Scientist: The target is a DUF4440 domain-containing protein from Caenorhabditis elegans: MLVLRLFNTQKARLSQLPKASNEIVKDFISKLANAAGSRDKLSDCFTHDFQFFGCGYTVNKAPFVEKHLATPNPEPLIPKCSSFNGNDSKISFTASHQDGPRENIVDLVISREEKDSPWRLQSGKITNCP
The starting design is a 66-residue minibinder: QTKIYILPLFPGFSVYAKKRGDYTYFYFDDGSQITFKNDASLDFFLFFLIQILRSYERERKKKKKQ

Predicted starting complex, target first:
């Protein structure tokens, strides 16, 4: 009885701790994957000023969202590392993404406007361009 | 040196192209933007262009149904 109460108390305390950046990133990647096939849900995963810096190109939100919608069975983002950017409203993370024969290493930033706001992708940059 | 081009793609839908240095910047009437390095492969540019044009056609058809 006492050990079970201590375990339950510890479990409750752990569930009240702020999420680590890697758990927020994991949840965001899942949300992004679950938004596939819905333009409205997918669009809500990006900030209005989103930019993606590819190899020899840059696009903003609209064409990037349309590319995702047009990509059947997309390869997953595999997160590597993450950290908060000086406050709890931005997280930078690195992920790998297989694009045909090329493995892209991508630096991504998610942000939220307020503590209870949803996280949205603000930028992405491929860092291993030839 | 900066060169500017305006390309009417469809009635009421144009692209504004600005060439500056090694890059060309495309601004579409729907707010889409593509920046392209002039010596890069055209495959990504063409892919994004096709998606922008498909999005325009989809919105045009919605307006015709109203």
């Amino acid at each position: 009885m006492l050990v079970l109460r201590l375990f339950n108390t510890q479990k409750a305390r752990l569930s009240q701790l702020p999420k680590a950046s890697n758990e927020i990133v994991k949840d965001f990647i899942s949300k992004l994957a679950n938004a596939a096939g819905s333009r409205d849900k997918l669009s809500d995963c990006f900030t209005h000023d989103f930019q993606f810096f590819g190899c020899g190109y840059t696009v903003n939100k609209a064409p990037f969202v349309e590319k995702h919608l047009a990509t059947p069975n997309p390869e997953p983002l595999i997160p590597k590392c993450s950290s908060f950017n000086g406050n709890d409203s931005k997280i930078s993370f690195t992920a790998s993404h297989q694009d045909g024969p090329r493995e892209n290493i991508v630096d991504l930033v998610i942000s939220r406007e307020e503590k209870d706001s949803p996280w949205r992708l603000q930028s992405g940059k491929i860092t291993n361009c030839p | 040196q900066t060169k500017i081009y305006i390309l009417p793609l469809f009635p009421g839908f144009s692209v504004y192209a600005k060439k500056r240095g090694d890059y060309t910047y495309f601004y579409f009437d729907d707010g889409s933007q593509i920046t392209f390095k002039n010596d890069a492969s055209l495959d990504f540019f063409l892919f994004f262009l096709i998606q922008i044009l498909r999005s325009y056609e989809r919105e045009r058809k919605k307006k015709k149904k109203q």
How does it sit?

Colleague: Its fourth strand pairs with the target's backbone at G56, T58 and N60. Its helix lies across target Y57, V59, P63, E66 and K67. All structures and outcomes here are computational predictions, with nothing measured.

Scientist: The first trial is F36→R, where the binder's pairing strand only grazes target G56 and Y57. What happens?

Colleague: It ranks worse, with no reliable pose. Such faint contacts don't explain why.

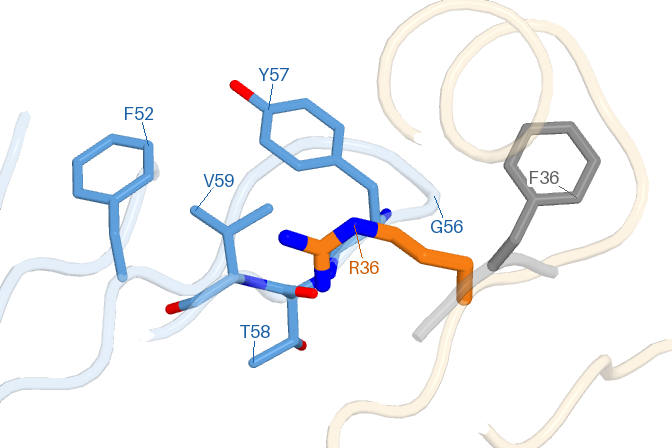
F36→R overlaid on the earlier pose near target G56 and Y57, with the old side chain gray, the new one orange and target residues blue. Throughout, dashed lines are the polar contacts of just the one model drawn; the description keeps to bonds found in a majority of the models.

Scientist: What about R58→E? This helix arginine forms a salt bridge with target E66 and rests against the like-charged target R39.

Colleague: Predicted affinity falls, and the binder's placement becomes uncertain. Glutamate probably turns attraction to E66 into repulsion.

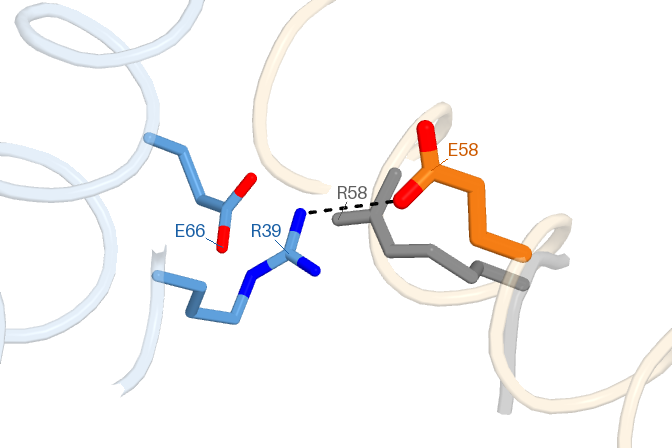
R58→E with target R39 and E66.

Scientist: Suppose A40→P, Q51→N and R58→K come together. Binder A40, in a loop, brushes target G56, while Q51 and R58 both meet target E66.

Colleague: The calculation disfavors the set and finds no convincing pose. A stiffer loop or shorter reach toward E66 could be responsible, but the effects can't be separated.

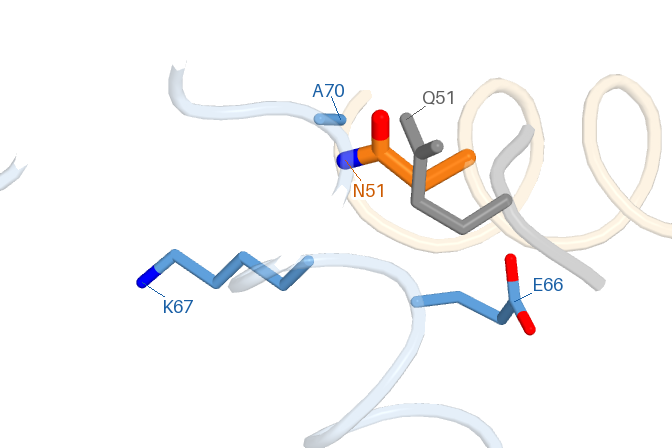
Q51→N with target E66, K67 and A70.

Scientist: And K37→N? The lysine lies against target G56, and their backbones share a hydrogen bond.

Colleague: That ranks worse, without a dependable pose. Asparagine could make the same backbone bond, so the lysine's length or charge may matter.

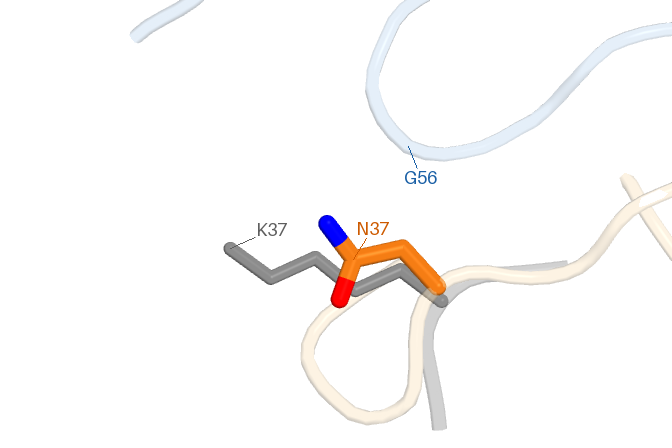
K37→N with target G56.

Scientist: How do F45→V, I50→A and R58→E fare together? Of these helix residues, only R58 steadily contacts the target, at R39 and E66.

Colleague: They are disfavored, and the pose is unresolved. R58→E already ranks worse alone, so this says little about the other substitutions.

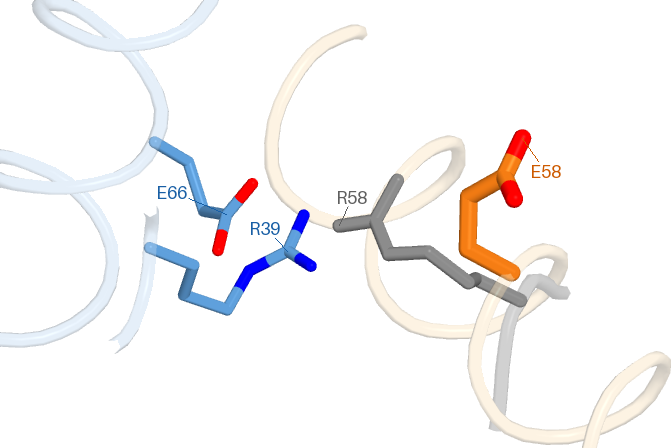
R58→E with target R39 and E66.

Scientist: What if the lysine against target G56 becomes aromatic, K37→F?

Colleague: Predicted affinity drops, again with no trustworthy pose. Since asparagine also fails to replace it, a flexible, positive side chain seems to suit this position.

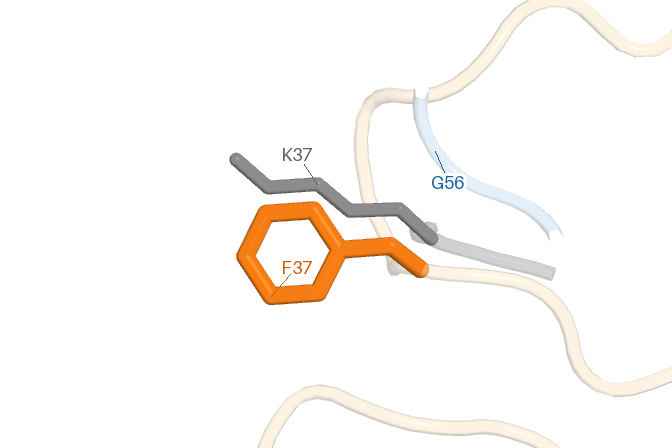
K37→F with target G56.

Scientist: Take F44→E, where the binder's helix packs against target Y57.

Colleague: It ranks better and becomes the working design. Glutamate still meets Y57 and adds a salt bridge to target K67, which plausibly outweighs having the negative target D99 nearby. Elsewhere, binder T35 stops packing against target T58.

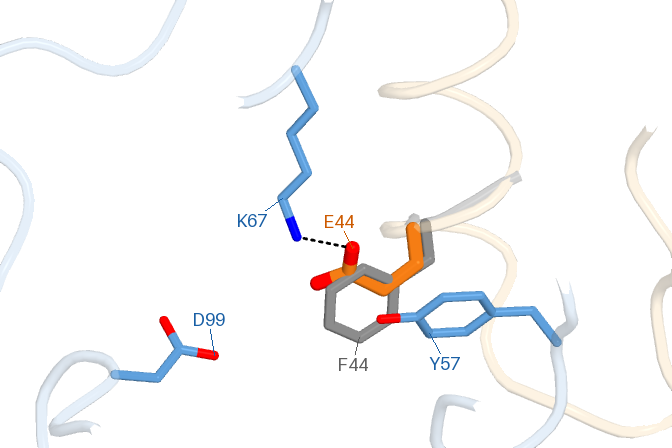
F44→E with target Y57, K67 and D99.

Scientist: What does T35→I do? The threonine now holds target T58 only through backbone hydrogen bonding.

Colleague: Predicted affinity rises, and the substitution is kept. Isoleucine preserves the backbone bond and restores packing on T58. Like threonine, it is beta-branched and suits a strand, but its larger nonpolar surface probably covers T58 better.

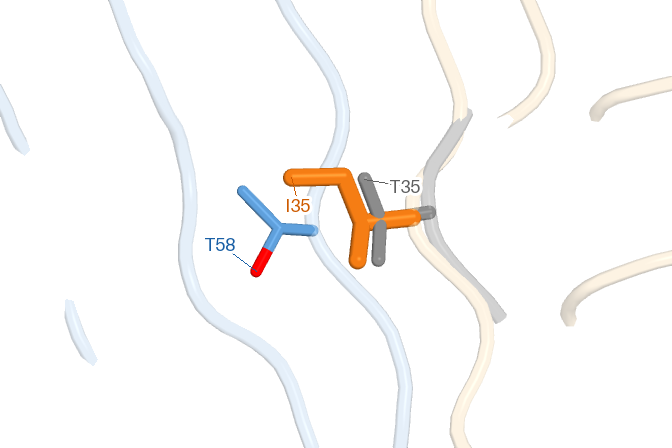
T35→I with target T58.

Scientist: On the same strand, S32 sits against target P63. How about S32→H?

Colleague: That ranks far worse, and no pose can be trusted. There may be too little room for a ring beside the proline.

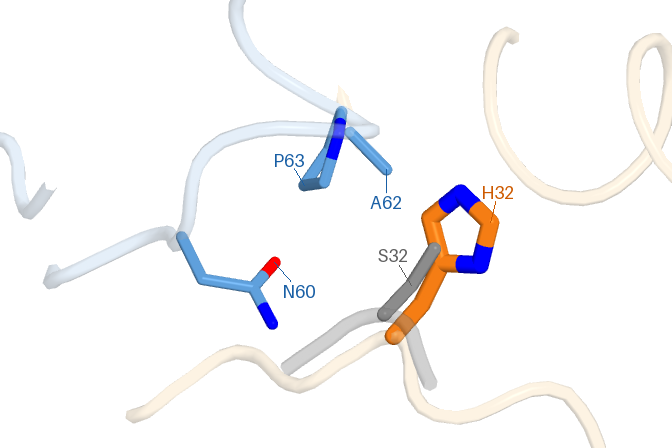
S32→H with target N60, A62 and P63.

Scientist: And Q51→L, where the binder's helix leans on target E66?

Colleague: The calculation favors it, so it joins the working design. Leucine touches both E66 and K67 of the target, likely against the nonpolar stems of those charged side chains. Binder E44 loses its salt bridge to K67, so the design can improve without that pairing.

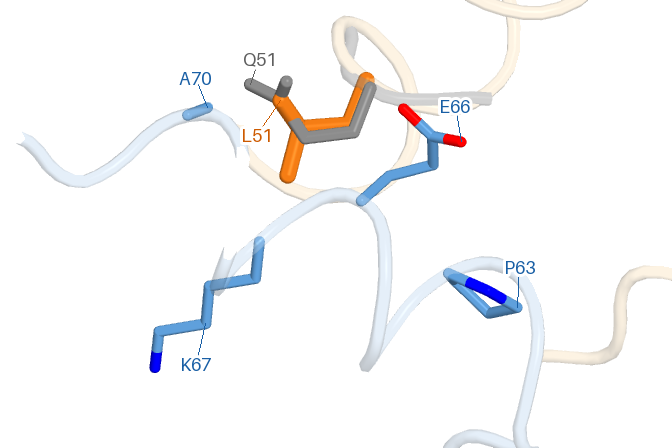
Q51→L with target P63, E66, K67 and A70.

Scientist: Binder Q33 packs on target N60 and makes backbone hydrogen bonds with it. What comes of Q33→A?

Colleague: The ranking is about the same, so glutamine stays. Alanine gives up the packing but retains the hydrogen bonds, suggesting that the backbone does the work here.

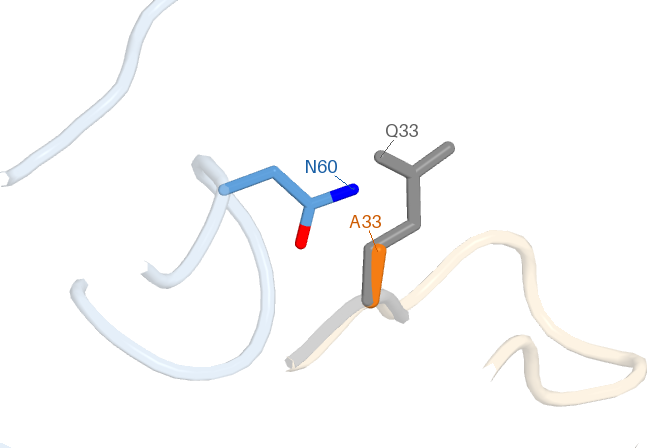
Q33→A with target N60.

Scientist: What about L42→K, at a helix position with no lasting target contact?

Colleague: Predicted affinity hardly moves, and leucine remains. The lysine doesn't engage the target either.

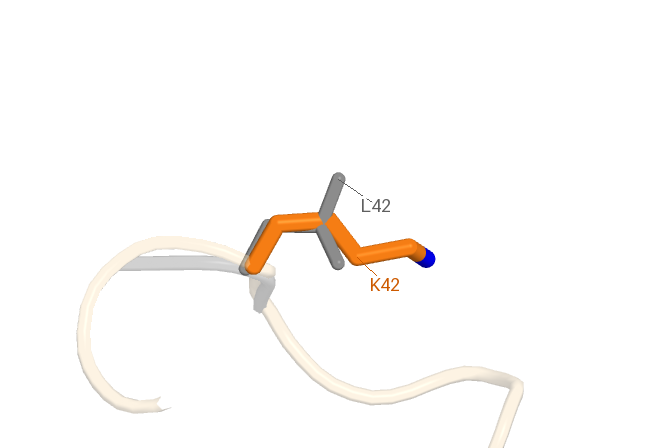
L42→K, with no target residue close enough to draw.

Scientist: Back at the serine against target P63, how does S32→A fare?

Colleague: It ranks worse, although alanine still touches P63. Crowding can't readily explain that, so serine's hydroxyl may contribute something the contacts don't reveal.

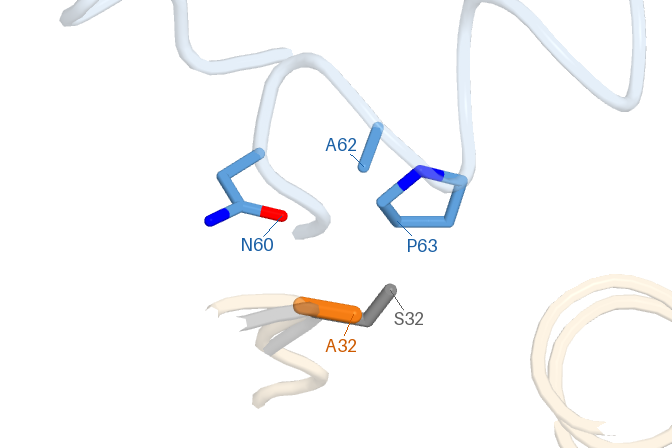
S32→A with target N60, A62 and P63.

Scientist: And K62→R? That binder helix residue has no stable contact with the target.

Colleague: The calculation is essentially indifferent, and lysine stays. Arginine keeps the charge and likewise finds no partner on the target.

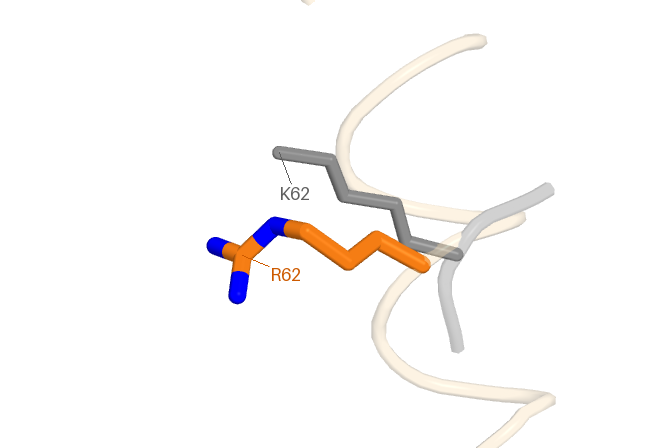
K62→R, with no target residue near enough to show.

Scientist: Binder S55, on the helix, rests against target E66. What does S55→A do?

Colleague: It ranks about level and isn't adopted. Alanine also packs on E66, so this hydroxyl appears dispensable.

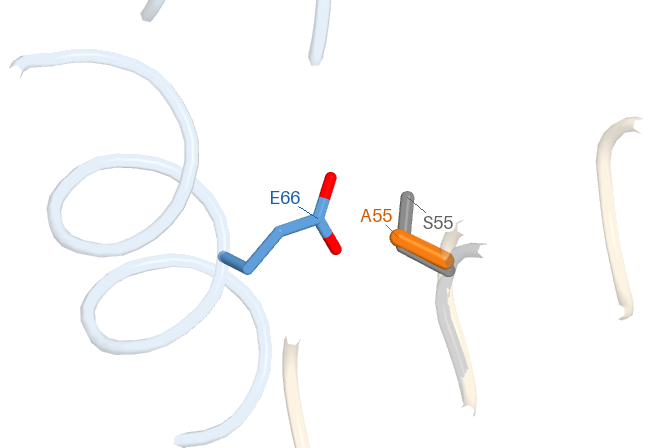
S55→A with target E66.

Scientist: Consider I4→R, Y5→Q and F36→R together. The first two, on the binder's first strand, have no steady target contact, and F36 just skims target G56.

Colleague: Predicted affinity rises, and all three are carried forward. R4 and Q5 make no steady contact, and R36 still only skims G56, so the contacts don't explain the gain. F36→R alone is disfavored in the starting design, which suggests its effect depends on the surrounding sequence. No single substitution can take the credit.

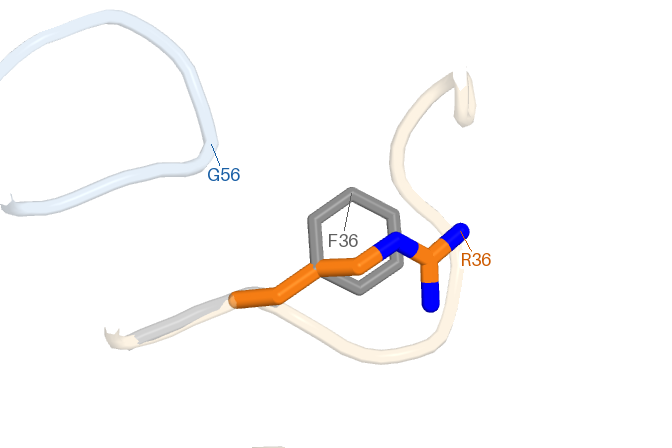
F36→R with target G56.

Scientist: With those in place, what about S55→A, at the serine touching target E66?

Colleague: Again the ranking is practically unchanged, and serine stays. Alanine maintains the contact, so either small residue seems to fit.

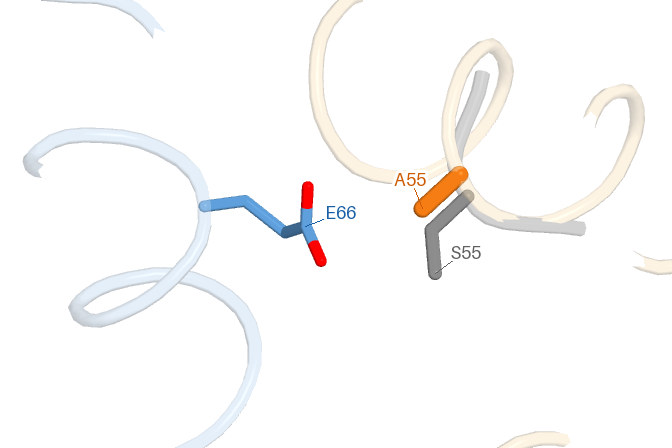
S55→A beside target E66.

Scientist: How about S32→V, F47→E and S55→Y together? These binder residues lie against target P63, K67 and E66, respectively.

Colleague: The combination is strongly disfavored and yields no credible pose. Valine removes the serine preferred in earlier trials, glutamate takes an aromatic face away from K67, and tyrosine may crowd E66. Any of these could contribute.

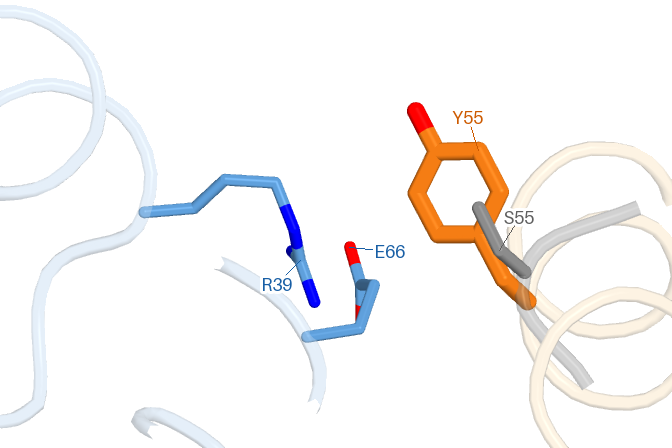
S55→Y overlaid on the earlier pose, with target R39 and E66.

Scientist: Which design is best overall?

Colleague: The working design with I4→R, Y5→Q, T35→I, F36→R, F44→E and Q51→L ranks far better than the start and has a confidently predicted interface. Its sequence is: QTKRQILPLFPGFSVYAKKRGDYTYFYFDDGSQIIRKNDASLDEFLFFLILILRSYERERKKKKKQ

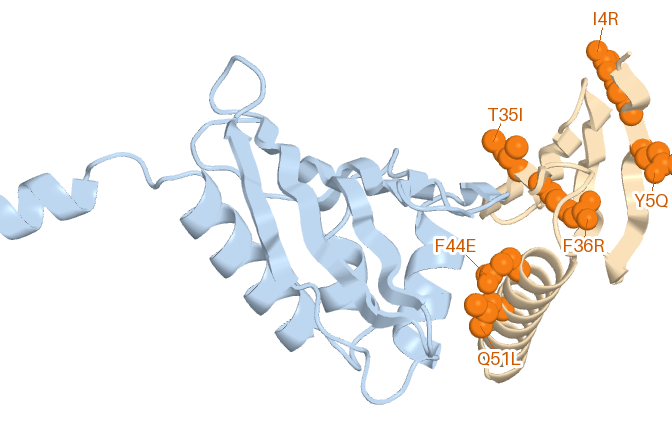
The whole final complex, with the target pale blue, the binder pale orange and side chains that differ from the start as orange spheres.

Scientist: So what does this target want from a binder?

Colleague: The predictions favor a strand that pairs with target G56, T58 and N60 through binder positions 37, 35 and 33. On that strand they prefer lysine at 37, nonpolar isoleucine at 35 and small, polar serine at 32, beside target P63.

On the binder's helix, they favor glutamate over phenylalanine at 44, leucine at 51 against target E66 and K67, and arginine at 58 pairing with E66. Serine or alanine serves at 55. Binder I34, F48 and I52 supply nonpolar packing around target V59 and P63, and F47 covers target K67, though none is tested alone.

The calculations argue against histidine or alanine at binder position 32, asparagine or phenylalanine at 37, and a negative charge at 58, facing target E66.